# Mutating a nanobody against a DUF6968 protein

The target is a DUF6968 domain-containing protein from Rhodobacterales.

Target sequence: MGEPFVVRVYQIDGQDVECRFFQPKKDRGDYLCRYEIDLQGKPRIFHGYGVDQVQALLLAMQNAHVDLLVLRDRSRRRVEWFGDENLGLPIADGIQDLAPKNSY

Starting nanobody, numbered sequentially along the chain: QVKLQESGGGLVQPGESLTLSCAVSVRYFSNRILGWYRQAPGKQREMVASIRGFRTTDYLDSVKGRFTVSRDNTKNTVKLQMNSLKPEDTAIYYCNAYFGGILDPENYWGQGTQVTVSS

The two are predicted to dock like this:
Amino acid sequence: MGEPFVVRVYQIDGQDVECRFFQPKKDRGDYLCRYEIDLQGKPRIFHGYGVDQVQALLLAMQNAHVDLLVLRDRSRRRVEWFGDENLGLPIADGIQDLAPKNSY
Amino acid sequence: QVKLQESGGGLVQPGESLTLSCAVSVRYFSNRILGWYRQAPGKQREMVASIRGFRTTDYLDSVKGRFTVSRDNTKNTVKLQMNSLKPEDTAIYYCNAYFGGILDPENYWGQGTQVTVSS
């Protein structure tokens, strides 16, 4: 496992949680961007896929955003970035209502 | 809420083709793993075809070259093109969506559609 490419720290119920994105790499017919979110003391490993490195990273970030919103909505967790509910990640047009203050 | 609805099954002769379609009812249709499984009477359910990302597909060896899985994110559908059908392809075909999110991974299944290839 290589080093993360970029990392963001969120606060989940007041505790710092790393969201780590790894360098996108060619993977069969697509590009794959691994990302990890530490939860309950263990990294949870996920992936985004794209037709090139940029799209793979963008979609991995979009997937991570959805994952964090699921924690907020389904597990009733407080999920914050710099003390705010804005999580600063890309979000799909069809679900912008779940993150109305989204900015970068 | 995720709902999966298959269509396109039926009775065909050997060598004929069918197209199965699965409508995926979810607010966003993203880079998750989508696929088709089948189960013949007395046998275990087996993966037939899957697609992840945009172009990464996997196939059961016995259908490779005959079946093609594809997805349409705009219409929230996944399709299975089945060519050169054989009697051994007779089974109930299930659409599957795997959402490996931050909570427990969840598999969602359709109700299944019967494909029968007569001899």
């Amino acid at each position: 496992m290589g080093e993360p490419f970029v990392v963001r720290v969120y606060q989940i119920d007041g505790q710092d949680v790393e969201c780590r994105f790894f360098q996108p790499k060619k993977d069969r017919g697509d590009y794959l961007c691994r990302y990890e979110i530490d939860l309950q003391g263990k990294p949870r490993i996920f992936h985004g896929y794209g037709v090139d490195q940029v799209q793979a990273l963008l979609l991995a970030m979009q997937n991570a955003h959805v994952d964090l919103l699921v924690l907020r909505d389904r597990s009733r967790r407080r999920v914050e970035w710099f003390g705010d509910e804005n999580l600063g990640l890309p979000i799909a047009d069809g679900i912008q209502d779940l993150a109305p203050k989204n900015s970068y | 809420q995720v709902k999966l609805q298959e269509s396109g099954g039926g009775l065909v002769q050997p060598g004929e083709s069918l197209t199965l379609s699965c409508a995926v009812s979810v607010r966003y249709f993203s880079n998750r793993i989508l696929g088709w499984y089948r189960q013949a009477p007395g046998k275990q359910r087996e993966m037939v075809a899957s697609i992840r990302g945009f172009r990464t597909t996997d196939y059961l060896d016995s259908v490779k070259g005959r079946f093609t899985v594809s997805r349409d994110n705009t219409k929230n559908t996944v399709k299975l093109q089945m060519n050169s059908l054989k009697p051994e392809d007779t089974a109930i075909y299930y659409c599957n969506a795997y959402f490996g999110g931050i909570l427990d991974p969840e598999n969602y299944w359709g109700q299944g559609t019967q494909v029968t290839v007569s001899s």

All structures and all changes in binding described here are computed, and none has been checked by measurement.

## Step 1: R32F

What happens when the nanobody's R32, a CDR1 residue that only grazes the target's N63, becomes phenylalanine?

Predicted affinity falls, so the starting design remains the current lead. F32 finds no lasting partner, and polar contacts with the target's Y49, D27 and R28 vanish elsewhere. The arginine may help position the binding loops.

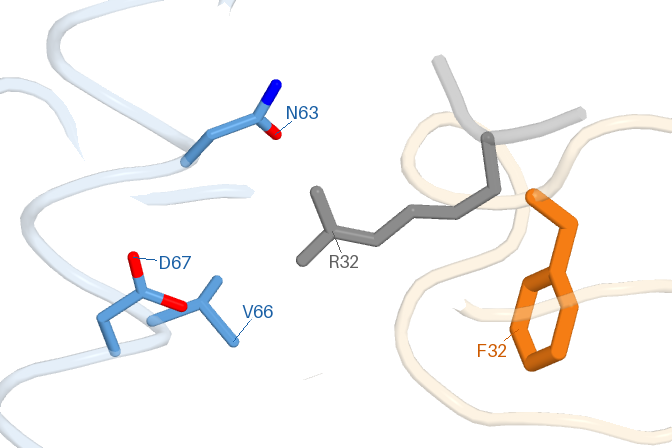
R32F beside target N63, V66 and D67, with the old side chain gray, the new one orange and target residues blue. In every panel, a dashed line is a polar contact in that particular model; the text follows the consensus of the predictions, so the two can differ.

## Step 2: R55K

In CDR2, the nanobody's R55 rests against target G29 and hydrogen-bonds through its backbone to target D30. How does lysine compare?

The prediction is essentially unchanged, and R55 stays. Lysine keeps the same contacts, as one might expect when the hydrogen bond comes from the backbone.

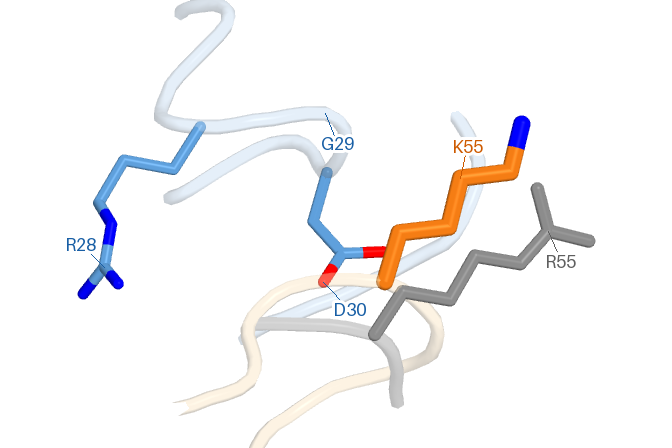
R55K with target R28, G29 and D30.

## Step 3: R27I

The nanobody's R27, in CDR1, forms a salt bridge with target D97. What does isoleucine do here?

It comes out behind in the prediction and is dropped. I27 leans on target I95, but this hydrophobic contact apparently cannot replace the charge pair.

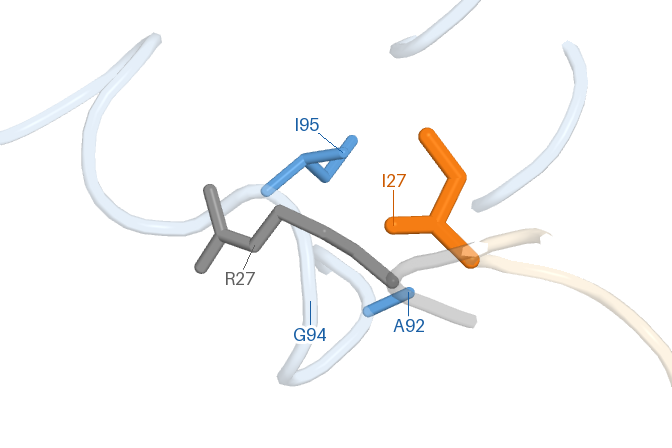
R27I near target A92, G94 and I95, with the old binder laid onto the new pose.

## Step 4: F54R and I102V

F54 in CDR2 lies against the target's Y49, G50, V51, Q55 and L59, with a backbone bond to D30. I102 in CDR3 nestles among target I37, L39, F46, D67 and L71, with a backbone bond to R44. What if they become arginine and valine?

Predicted affinity falls sharply, and neither is kept. R54 retains only V51, while V102 touches just D67 and V70. CDR2 also loses backbone bonds to target R28 and D30. Both hydrophobic anchors seem loosened, though the blame cannot be divided.

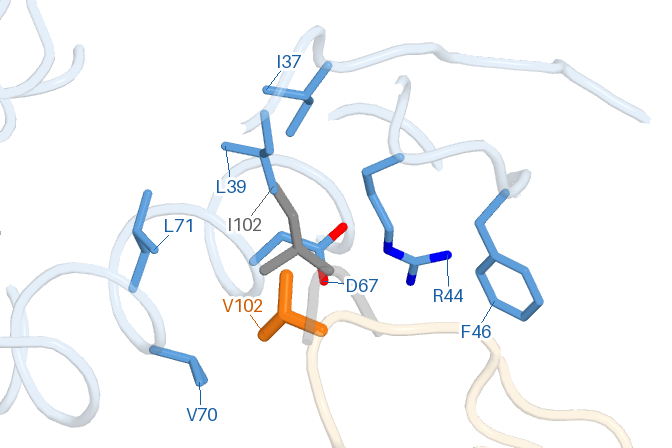
I102V with target I37, L39, R44, F46, D67, V70 and L71.

## Step 5: F54V

How does valine alone fare in place of F54, whose ring covers target Y49 to V51, Q55 and L59?

The design lands far behind in the prediction and is discarded. It has no reliable modelled pose, so its contacts are unknown. Valine is hydrophobic too, which suggests that the ring's size and flat shape matter.

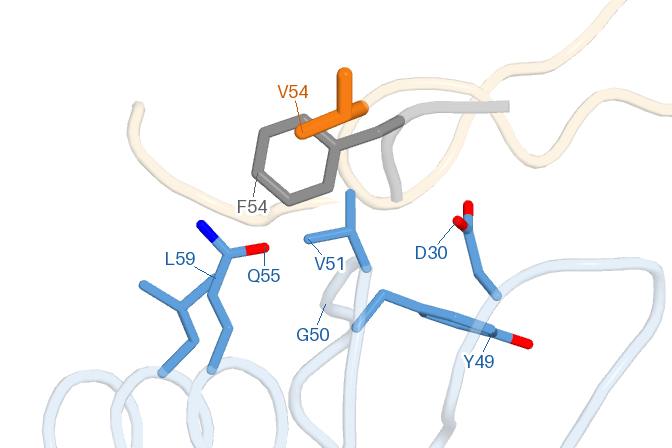
F54V with target D30, Y49, G50, V51, Q55 and L59.

## Step 6: S30N and E106N

S30 in CDR1 brushes target N63, and E106 in CDR3 forms a salt bridge with target R74. What comes of making both asparagine?

Predicted affinity rises, and this design becomes the current lead. N30 settles against target L59, and the nanobody's Y28 reaches target A92. N106 gives up the salt bridge, and its neighbor L103 leaves R74 as well. A better seated CDR1 might outweigh those losses, but this step cannot separate the mutations.

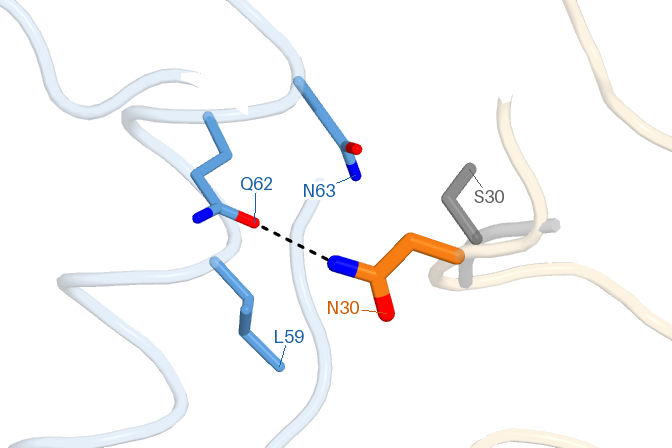
S30N with target L59, Q62 and N63.

## Step 7: F54A and G101R

The nanobody's F54 spreads over the patch around target V51 and L59, while G101 in CDR3 skims target R44. How do alanine and arginine fare in their places?

Predicted affinity drops steeply, and both are rejected. No trustworthy pose emerges. Losing the ring could be enough, judging by F54V, so little can be said about G101R.

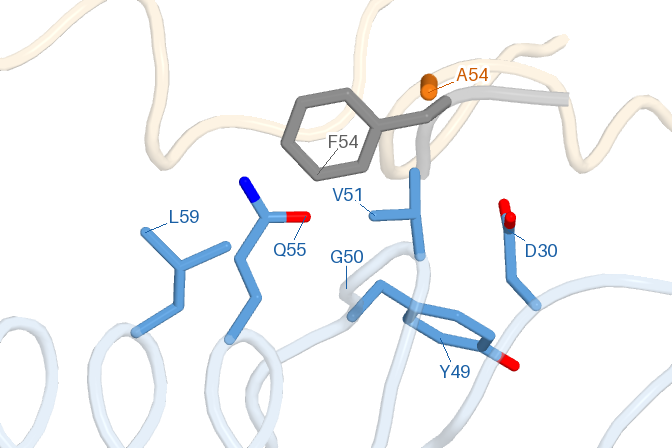
F54A with target D30, Y49, G50, V51, Q55 and L59.

## Step 8: G100D

G100 in CDR3 makes a backbone hydrogen bond to target R44. What does adding an aspartate side chain do?

The design comes out ahead in the prediction and takes over as the current lead. D100 itself loses that bond and only brushes target F46. In CDR1, however, Y28 gains a backbone bond to target D93, and N31 hydrogen-bonds to target Q62 and N63. A few other contacts fade, including F54's with target Y49. The benefit may be indirect, from a shift in how the loops sit.

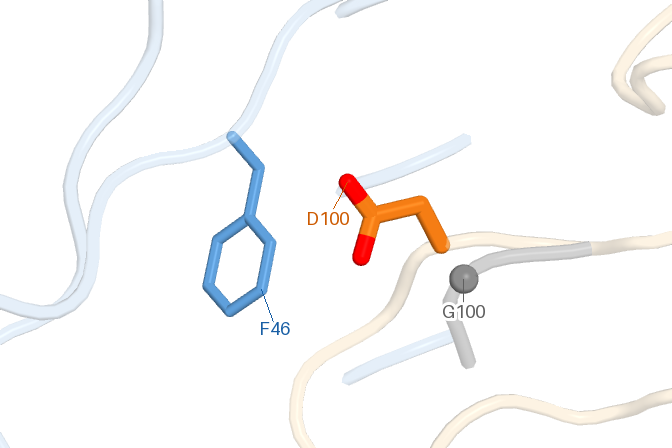
G100D beside target F46.

## Step 9: Y108W

The nanobody's Y108, at the end of CDR3, has no persistent contact with the target. Does tryptophan change anything?

Predicted affinity holds level, so Y108 stays. The larger ring finds no partner either, suggesting that this position lies outside the interface.

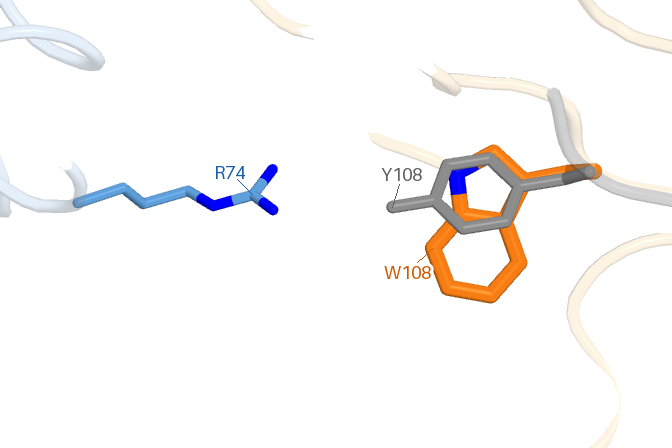
Y108W with target R74.

## Step 10: N30W and I102Y

In the current lead, N30 only lightly touches target L59. I102 sits in its pocket, with backbone bonds to target R44 and D67. What about aromatic rings at both nanobody positions?

The pair falls behind in the prediction and is set aside. W30 merely grazes target Q55 and L59. Y102 keeps the backbone bonds but lies against target R44 and loses L71. Either ring could be the poorer fit.

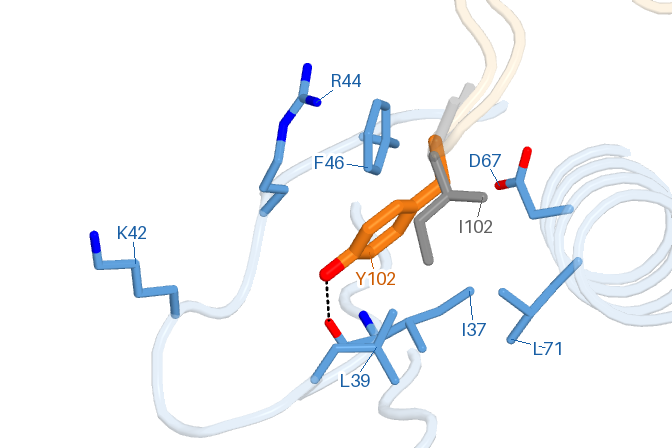
I102Y with target I37, L39, K42, R44, F46, D67 and L71.

## Step 11: D100N and I102M

The nanobody's D100 brushes target F46, which also lines the pocket around I102. How do asparagine at 100 and methionine at 102 compare?

Predicted affinity declines, and the current lead stands. N100 touches F46 as faintly as before. M102 reaches target V70 but loses I37, F46 and the backbone bond to R44. A flexible chain may fill the pocket less snugly, though the lost charge at 100 could also matter.

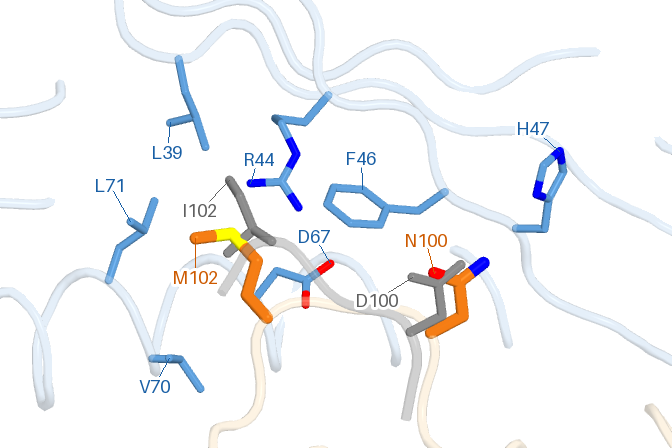
I102M and D100N with target L39, R44, F46, H47, D67, V70 and L71.

## Step 12: D58T

D58 in CDR2 forms a salt bridge with target R28. What happens with neutral threonine?

The two designs tie in the prediction, and D58 is retained. T58 hardly reaches R28, so the bridge seems to add little, perhaps because water competes for exposed charges.

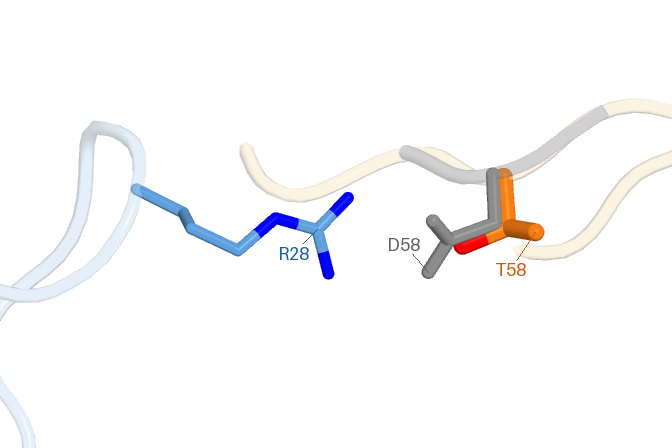
D58T beside target R28.

## Step 13: N106E

The nanobody's N106 has no regular partner on the target. What does returning to the original glutamate do?

Predicted affinity rises, giving a new current lead. E106 restores the salt bridge with target R74, the likely source of the gain, and the nanobody's D100 sits more firmly against target F46. In hindsight, S30N probably drove step 6, although G100D has since changed the background.

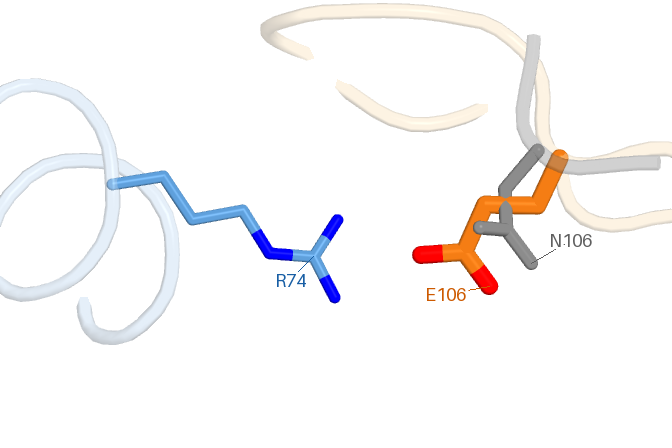
N106E beside target R74.

## Step 14: F54Y and F99L

The nanobody's F54 now covers target G50, V51, Q55 and L59, and F99 in CDR3 rests on target N63 and V66. How do tyrosine and leucine fare in these spots?

They trail in the prediction and are not adopted. Y54 hydrogen-bonds to Q55 but loses L59, while L99 leaves V66 and only skims N63. Both give up hydrophobic contact, so either could be responsible.

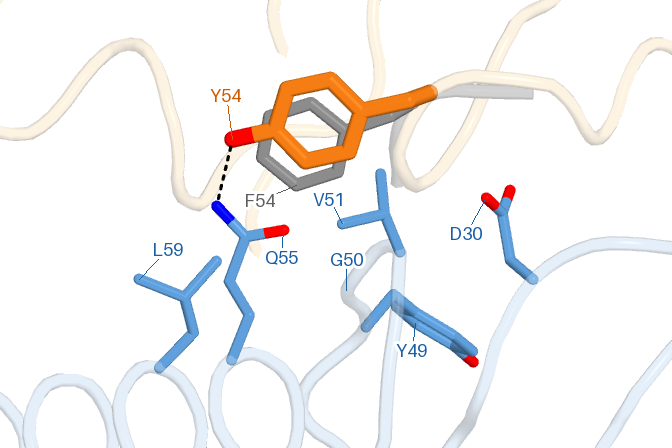
F54Y with target D30, Y49, G50, V51, Q55 and L59.

## Step 15: F54W

What does tryptophan do in place of F54, on the same patch of target G50, V51, Q55 and L59?

Predicted affinity is about the same, and phenylalanine stays. W54 preserves all those contacts and the backbone bond to target D30. The patch appears to accept a bigger ring without rewarding it.

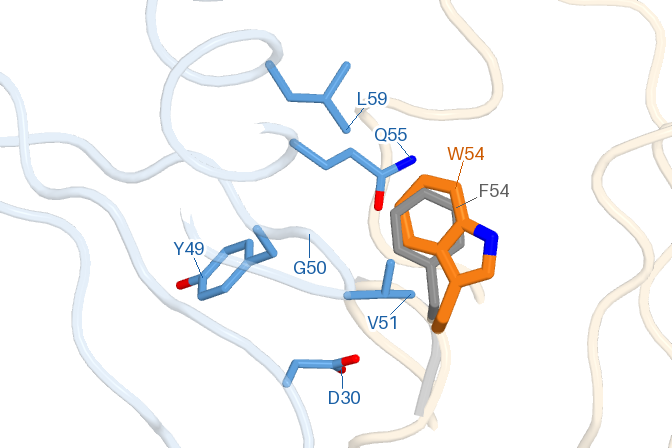
F54W with target D30, Y49, G50, V51, Q55 and L59.

## Step 16: R55V

The nanobody's R55 now touches target V51 as well as G29, and still bonds to D30 through its backbone. How does a small, uncharged valine compare?

The prediction hardly moves, so the current lead is unchanged. V55 loses V51 but keeps G29 and the backbone bond. Positive charge seems dispensable here.

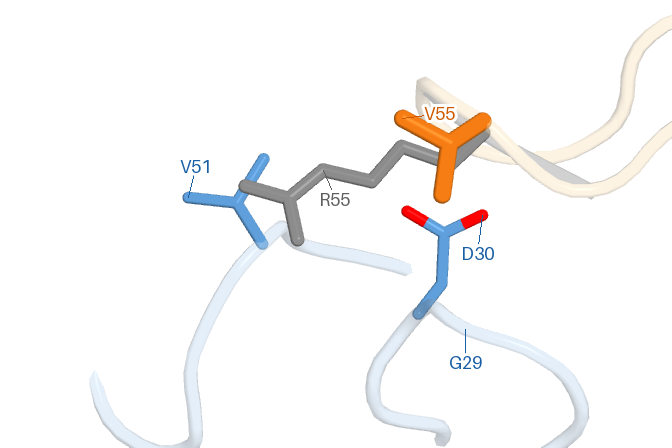
R55V with target G29, D30 and V51.

## Step 17: R55T

And what if R55, alongside target G29, D30 and V51, becomes threonine?

It draws level in the prediction and is not carried forward. T55 keeps the backbone bond and adds hydrogen bonds to D30 and the backbone of G29, which may simply replace bonds to water. Every variant here points to the backbone doing the work.

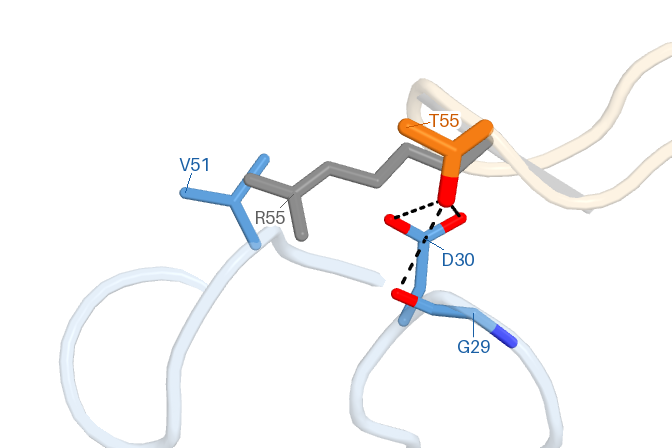
R55T with target G29, D30 and V51.

## Step 18: D100E and I102V

The nanobody's D100 lies against target F46, and I102 spans the pocket from target I37 to L71. What follows from lengthening the first to glutamate and shortening the second to valine?

Predicted affinity goes down, and neither is kept. E100 still meets F46, while V102 keeps its backbone bonds but falls short of I37. The nanobody's R52 also loses its salt bridge with target D27. An underfilled pocket is plausible, but D100E may contribute.

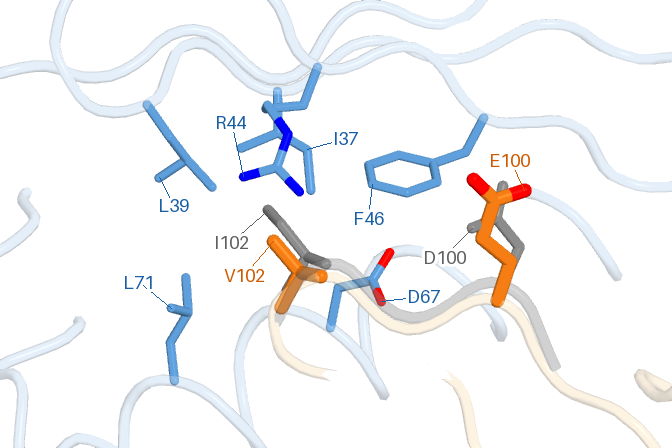
I102V and D100E with target I37, L39, R44, F46, D67 and L71.

## Step 19: I102N

How does asparagine, similar in size but polar, fare in place of I102 among target I37, L39, F46, D67 and L71?

It comes out behind in the prediction, so isoleucine stays. N102 keeps the backbone bonds to target R44 and D67 but loses I37 and L71, despite a new salt bridge nearby between the nanobody's D104 and target R74. With no second mutation involved, this is the clearest sign that the pocket prefers a hydrophobic side chain.

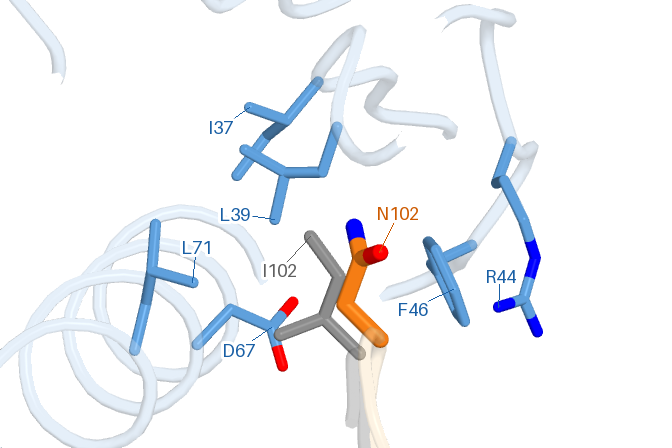
I102N with target I37, L39, R44, F46, D67 and L71.

## The final design

The best design overall is the one from step 13. It differs from the start by just S30N and G100D, since position 106 returned to glutamate. Its predicted affinity is far higher than the start's, and its interface is modelled with confidence.

Final sequence: QVKLQESGGGLVQPGESLTLSCAVSVRYFNNRILGWYRQAPGKQREMVASIRGFRTTDYLDSVKGRFTVSRDNTKNTVKLQMNSLKPEDTAIYYCNAYFDGILDPENYWGQGTQVTVSS

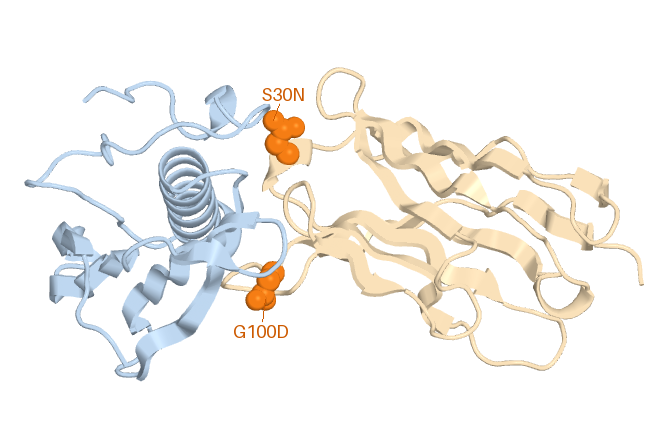
The final complex, with the target pale blue, the nanobody pale orange and side chains that differ from the start as orange spheres.

## What this target wants from a binder

The predictions favor two hydrophobic anchors. Binder position 54 needs a large ring, phenylalanine or tryptophan, over target G50, V51, Q55 and L59. Position 102 does best with isoleucine, in the pocket lined by target I37, L39, F46 and L71. F99 also covers target V66, though it was never changed alone.

Around these, the predictions favor arginine at binder position 27 facing target D97, and glutamate at 106 facing target R74. Aspartate at 100 and probably asparagine at 30 help, perhaps by positioning the loops, as N30 makes no firm contact in the final model. CDR2's backbone bonds to target R28 and D30 look worth preserving, while the side chains at binder positions 55, 58 and 108 tolerated the changes tried.

The predictions argue against small side chains at 54, a polar one at 102, and hydrophobic replacements for R27 or R32. Resizing I102 also looks risky, although those designs all carried a second mutation.